Researcher: The target is a putative bacterial pterin-4-alpha-carbinolamine dehydratase.

Target sequence: MSQLLTDGEIDAALAELPHWHRAGRSLVRTIEAPTFPDAIALVDRVAVVAEEANHHPDIDIRWRKVTFALSTHSAGGITESDPALARRIDEEARHSGP

Starting nanobody: QVQLQESGGGLVQTGGSLRLSCKASGRTLSRSNVAWSRQAPGKQREFVASIYSSDGEIYYSGSVKGRFTVSRDNAKETVYLQMNDLKPEDSAVYYCAAPFLVRSKNLYFDELYWGRGTQVTVSS

Modeller: The structures and effects described here are computed predictions, with no binding measurements behind them.

Researcher: Numbering each chain sequentially, the first round gives the binder's CDR3 loop asparagine in place of Pro99, serine in place of Phe109 and leucine in place of Asp110. Pro99 and Asp110 rest against target His19, Asp110 forms a salt bridge with target Arg29, and Phe109 contacts target Arg94. Does this favour binding?

Modeller: It strongly disfavours predicted binding. No reliable pose emerges. Losing a charge pair and an aromatic contact together may be responsible.

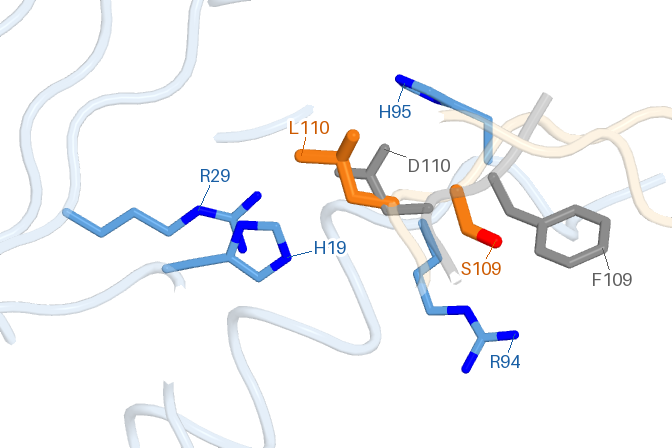
Leu110 and Ser109 overlaid on the parent pose near target His19, Arg29 and Arg94, with old side chains gray, new ones orange and target residues blue. Each close-up shows one of several predicted models, with close polar atoms joined by dashes; a bond that most other predictions lack is treated as absent in the text.

Researcher: Next come arginine in place of Tyr59, isoleucine in place of Leu107, tyrosine in place of Phe109 and phenylalanine in place of Leu112. Tyr59, in CDR2, hydrogen-bonds to target His21, while the others contact target Ser96, Arg94 and Pro18 respectively. Enhancing, neutral or detrimental?

Modeller: Highly detrimental in the prediction. The binder's placement becomes uncertain, so contacts cannot explain why.

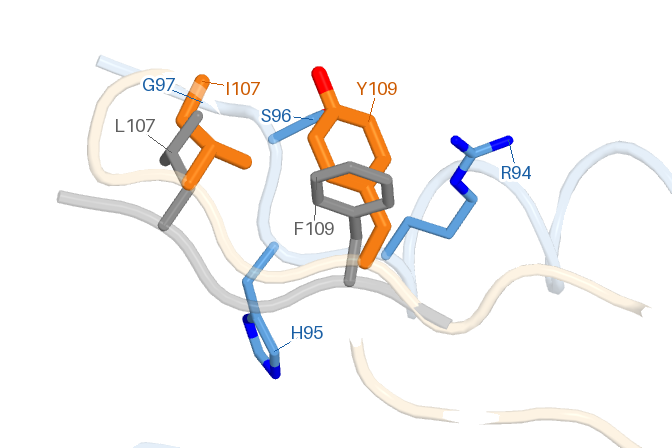
Tyr109 and Ile107 overlaid on the parent pose near target Arg94 and Ser96.

Researcher: What affinity change is expected with leucine in place of Tyr59, threonine in place of Pro99, glutamine in place of Glu111 and glutamate in place of Leu112? Glu111 grazes target Arg94, and the others meet target His21, His19 and Pro18.

Modeller: A large predicted decrease, with no dependable pose. One possible cost is putting a charge against the nonpolar ring of target Pro18.

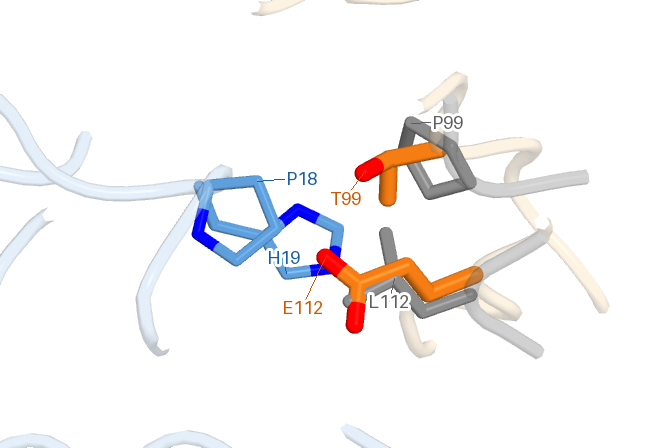
Glu112 and Thr99 overlaid on the parent pose beside target Pro18 and His19.

Researcher: Now take tryptophan in place of both Tyr59 and Phe109, and isoleucine in place of both Leu107 and Leu112. The aromatics contact target His21 and Arg94, the leucines target Ser96 and Pro18. Gain, loss or no change?

Modeller: A predicted loss, without a trustworthy pose. The mutations keep the general chemistry, so shape may matter.

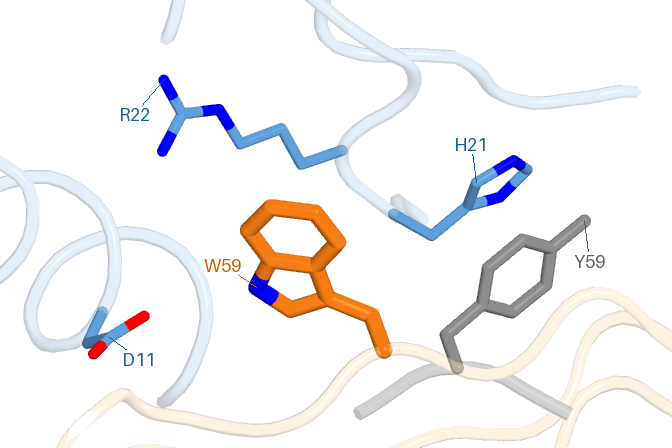
Trp59 near target Asp11, His21 and Arg22.

Researcher: Could tryptophan in place of Tyr59, leucine in place of Tyr108 and serine in place of Leu112 tighten the hold? Tyr59 bonds to target His21, Tyr108 brushes target Arg94 and His95, and Leu112 covers target Pro18.

Modeller: No, the modelled hold is looser and the pose unresolved. Serine may offer too little nonpolar surface for that proline.

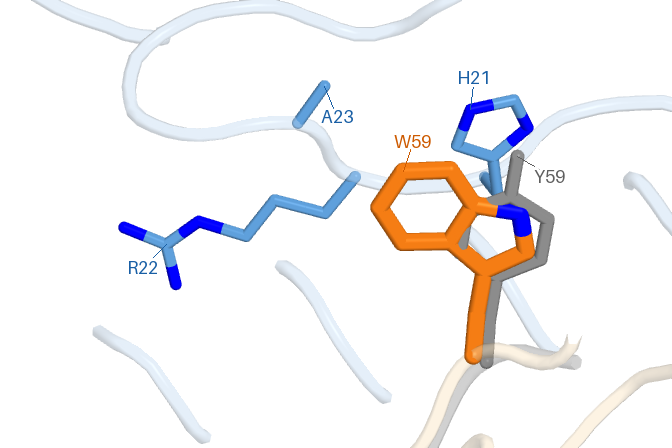
Trp59 near target His21, Arg22 and Ala23.

Researcher: How would you label tyrosine in place of Asn33, arginine in place of Tyr52 and glutamine in place of Leu107? Asn33, in CDR1, skims target His19. Tyr52, in CDR2, hydrogen-bonds to the target backbone from His19 to His21, and Leu107 meets target Ser96.

Modeller: A large predicted loss. No convincing pose remains, perhaps because larger side chains crowd that stretch of backbone.

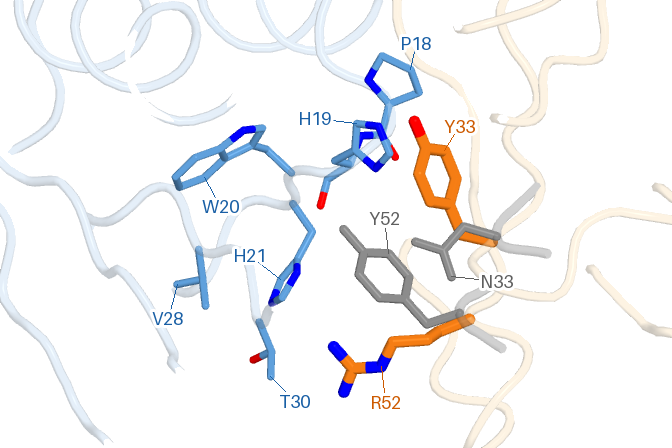
Arg52 and Tyr33 overlaid on the parent pose near target His19, Trp20 and His21.

Researcher: Consider leucine in place of Tyr52, methionine in place of Tyr59, tryptophan in place of Tyr108 and phenylalanine in place of Leu112. The first two hydrogen-bond around target His21, Tyr108 grazes target Arg94 and His95, and Leu112 contacts target Pro18. Favourable or unfavourable?

Modeller: Unfavourable for predicted binding, with the placement in doubt. Removing both CDR2 hydroxyls may contribute.

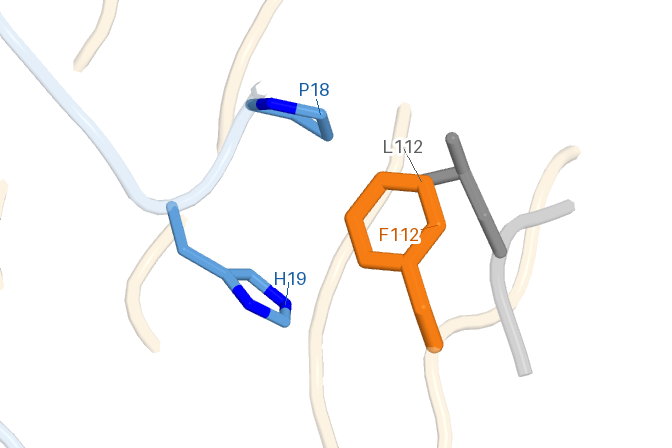
Phe112 beside target Pro18 and His19.

Researcher: Classify alanine in place of Pro99, aspartate in place of Leu101, valine in place of Arg103 and isoleucine in place of Leu112. Pro99 contacts target His19 and Leu112 target Pro18, while the other two have no consistent partner.

Modeller: Strongly enhancing in the prediction, and this becomes the parent sequence. Asp101 forms a salt bridge with target Arg29, Val103 meets target Pro34, and Ala99 and Ile112 each cover both target Pro18 and His19. A new charge pair and closer nonpolar packing plausibly help, though no mutation can be credited alone.

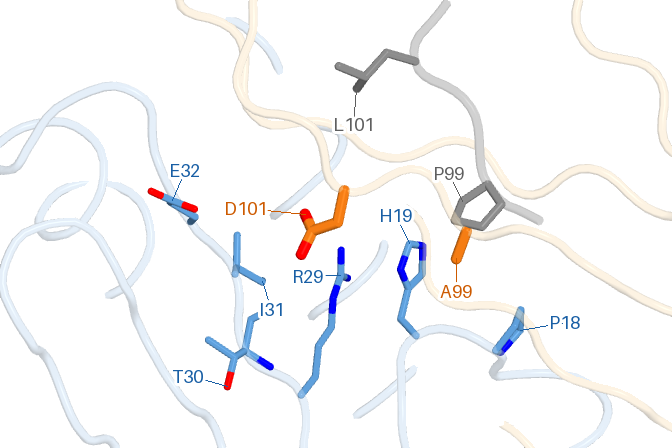
Ala99 and Asp101 near target Pro18, His19, Arg29 and Glu32.

Researcher: What is expected from threonine in place of Ala99, valine in place of Asp101, glutamate in place of Tyr108 and tyrosine in place of Ile112? Ala99 and Ile112 share target Pro18 and His19, Asp101 pairs with target Arg29, and Tyr108 brushes target Arg94.

Modeller: A steep decrease in predicted affinity, with no credible pose. Valine cannot form the salt bridge, and added bulk may crowd target Pro18.

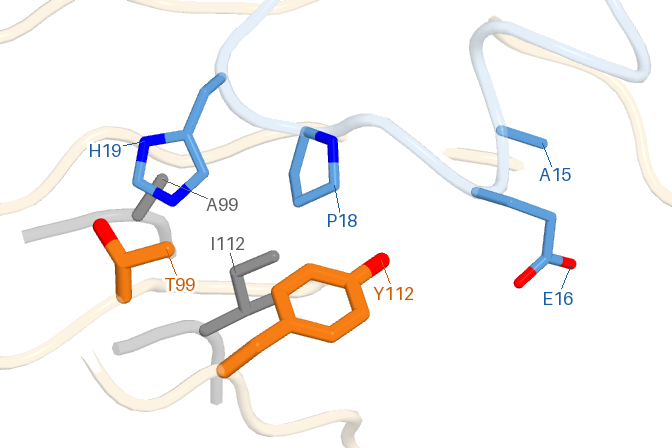
Tyr112 and Thr99 near target Pro18 and His19.

Researcher: Gain, loss or no change from alanine in place of Asn33, asparagine in place of Asp101 and proline in place of Phe109? Asn33 skims target Pro18 and His19, Asp101 pairs with target Arg29, and Phe109 contacts target Arg94.

Modeller: A large computed loss. The binder shifts, none of the new residues holds a contact, and framework Arg45 loses its salt bridge with target Glu16. Asparagine resembles aspartate without its charge, suggesting that charge matters, though proline could also distort the loop.

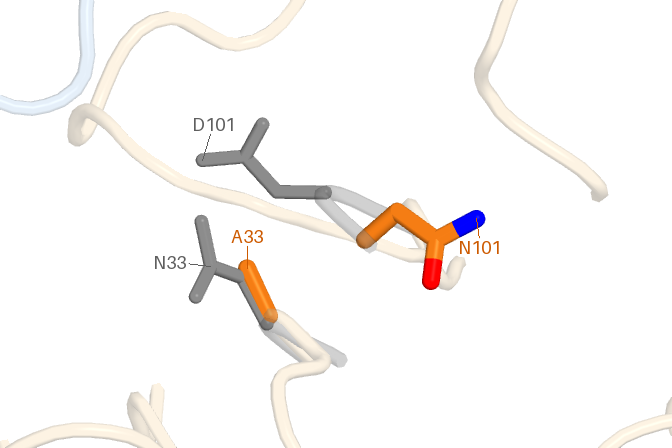
Asn101 and Ala33 with the parent overlaid on the new pose, and no target residue close enough to draw.

Researcher: Could alanine in place of Ser32, tyrosine in place of Phe100 and serine in place of Leu107 give a tighter hold? Only Leu107 has a steady partner, target Ser96.

Modeller: Yes, a tighter predicted hold, making this the parent sequence. Tyr100 lightly touches target His19 and Arg29, while Ala32 and Ser107 make no lasting contact. These contacts do little to explain the gain.

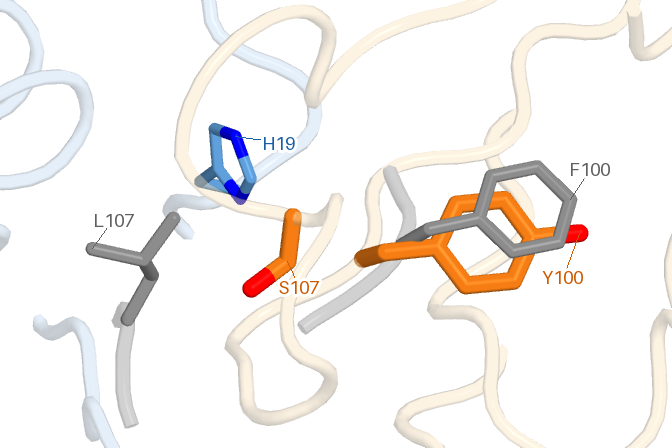
Ser107 and Tyr100 with target His19, the parent overlaid on the new pose.

Researcher: Label the variant with leucine in place of both Tyr52 and Asp101, lysine in place of Ser107 and threonine in place of Ile112. Tyr52 now rests on target His21, Ser107 is free, and Ile112 covers target Pro18 and His19. Asp101 bonds to target His19, Arg29 and, backbone to backbone, Glu32.

Modeller: A predicted loss. All four new residues make only glancing contacts, although binder Tyr108 gains target Ala33. Losing Asp101's polar network is a likely cost.

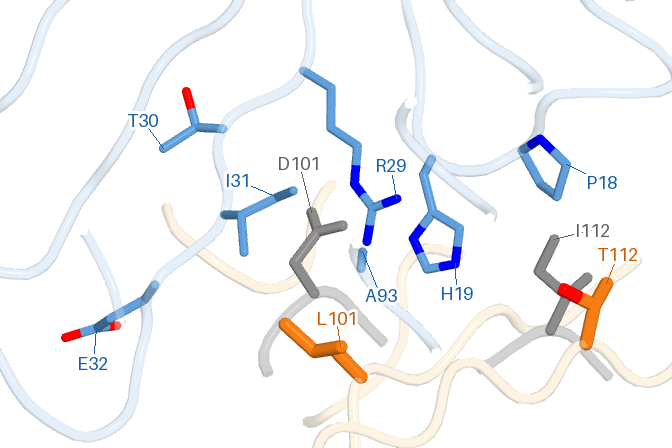
Leu101 and Thr112 near target Pro18, His19, Arg29 and Glu32.

Researcher: Is binding favoured by tyrosine in place of both Asn33 and Ala99, serine in place of Tyr52 and aspartate in place of Val102? Asn33 and Ala99 adjoin target Pro18 and His19, Tyr52 contacts target His21, and Val102 target Glu32.

Modeller: It is heavily disfavoured in the prediction, and no firm pose appears. The new rings may not fit, and Asp102 could repel target Glu32.

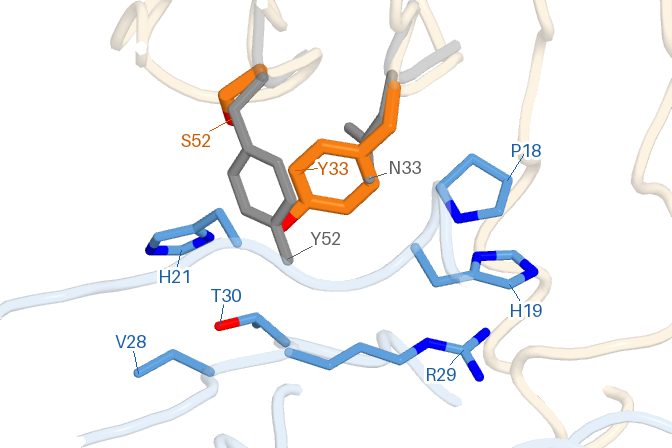
Ser52 and Tyr33 overlaid on the parent pose near target Pro18, His19 and His21.

Researcher: How would you classify aspartate in place of Asn33, leucine in place of Tyr52 and glutamate in place of Asp55? Asn33 skims target Pro18 and His19, Tyr52 contacts target His21, and Asp55 has no regular partner.

Modeller: Neutral for predicted affinity, so the parent sequence stays. Asp33 hydrogen-bonds to target His19, which binder Ile112 stops packing against. Leu52 only brushes target Pro18 and His21, and Glu55 target Lys65. The new bond may offset the thinner packing.

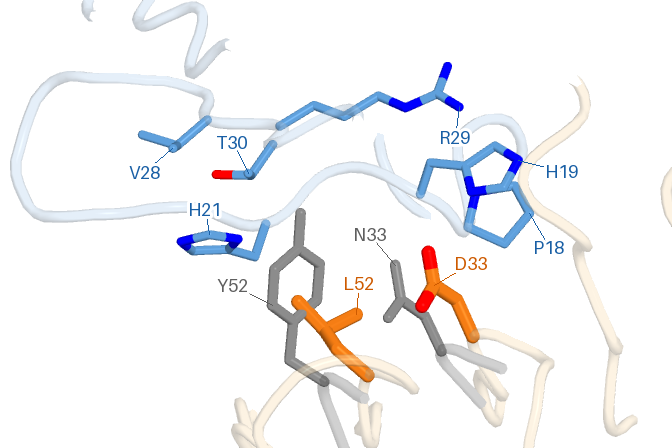
Leu52 and Asp33 near target Pro18, His19 and His21.

Researcher: What change is expected from leucine in place of both Asn33 and Tyr52, with valine in place of Ala35? Asn33 grazes target Pro18 and His19, Tyr52 meets target His21, and Ala35 sits against target Pro18.

Modeller: A large predicted decrease. Leu33 contacts target His19 and Val35 keeps target Pro18, but Leu52 loses contact and binder Ala99 leaves that proline. Binder Glu46 nears the like-charged target Asp11, though binder Asp110 gains a salt bridge with target Arg94. Since the previous round tolerates Leu52, extra bulk in CDR1 is the likelier cause.

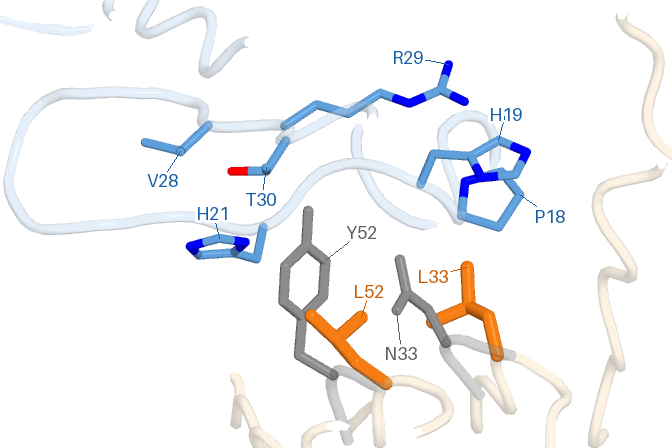
Leu52 and Leu33 near target Pro18, His19 and His21.

Researcher: Gain, loss or no change from asparagine in place of Tyr59, aspartate in place of Tyr100, leucine in place of Val103 and valine in place of Phe109? Tyr59 hydrogen-bonds to target His21, and Val103 contacts target Glu32 and Pro34. Tyr100 brushes target His19 and Arg29, and Phe109 target Arg94.

Modeller: Essentially no predicted change, so the parent sequence stays. Asn59 touches target His21 without the hydrogen bond, Asp100 remains peripheral and Val109 loses contact. Leu103 meets target Ile31 and forms a backbone bond with target Glu32, possibly compensating.

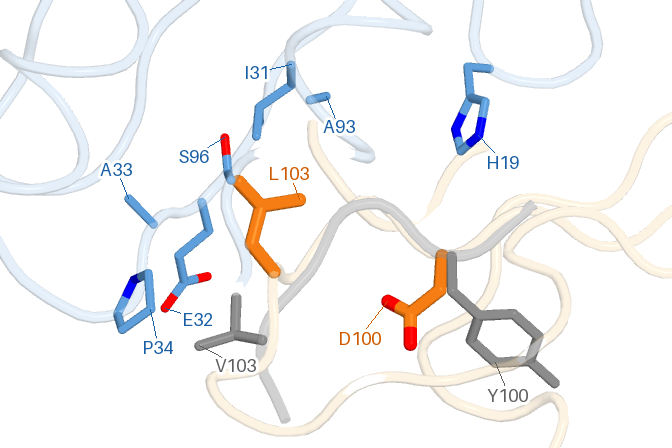
Leu103 and Asp100 near target His19, Ile31 and Glu32.

Researcher: Which design comes out best overall?

Modeller: The one from round eleven, carrying Ala32, Ala99, Tyr100, Asp101, Val103, Ser107 and Ile112. Its interface is confidently modelled, and its predicted binding is far better than the starting nanobody's.

Final sequence: QVQLQESGGGLVQTGGSLRLSCKASGRTLSRANVAWSRQAPGKQREFVASIYSSDGEIYYSGSVKGRFTVSRDNAKETVYLQMNDLKPEDSAVYYCAAAYDVVSKNSYFDEIYWGRGTQVTVSS

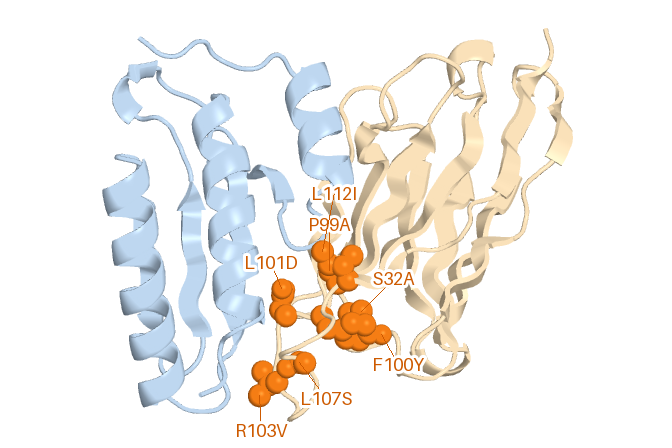
The final complex, with the target pale blue, the binder pale orange and side chains that differ from the start as orange spheres.

Researcher: What does this target want from a binder?

Modeller: The predictions favour compact nonpolar packing around target Pro18 and His19, from binder Ala35, Ala97, Ala99 and Ile112, supported by Trp114. They favour aspartate at binder position 101, linking target His19, Arg29 and Glu32, followed by aliphatic residues at 102 and 103 along target Glu32 and Pro34.

The binder's Gln44 to Phe47, never varied here, lie along the target helix from Asp11 to Glu16, with Arg45 supplying a salt bridge. Binder Tyr52 and Tyr59 cover target His21, though each can be replaced in some combinations.

The predictions argue against removing the charge at binder position 101, enlarging 33, 35 or 99, and putting aromatic or polar residues at 112. These preferences are inferred from grouped mutations, so none is established alone.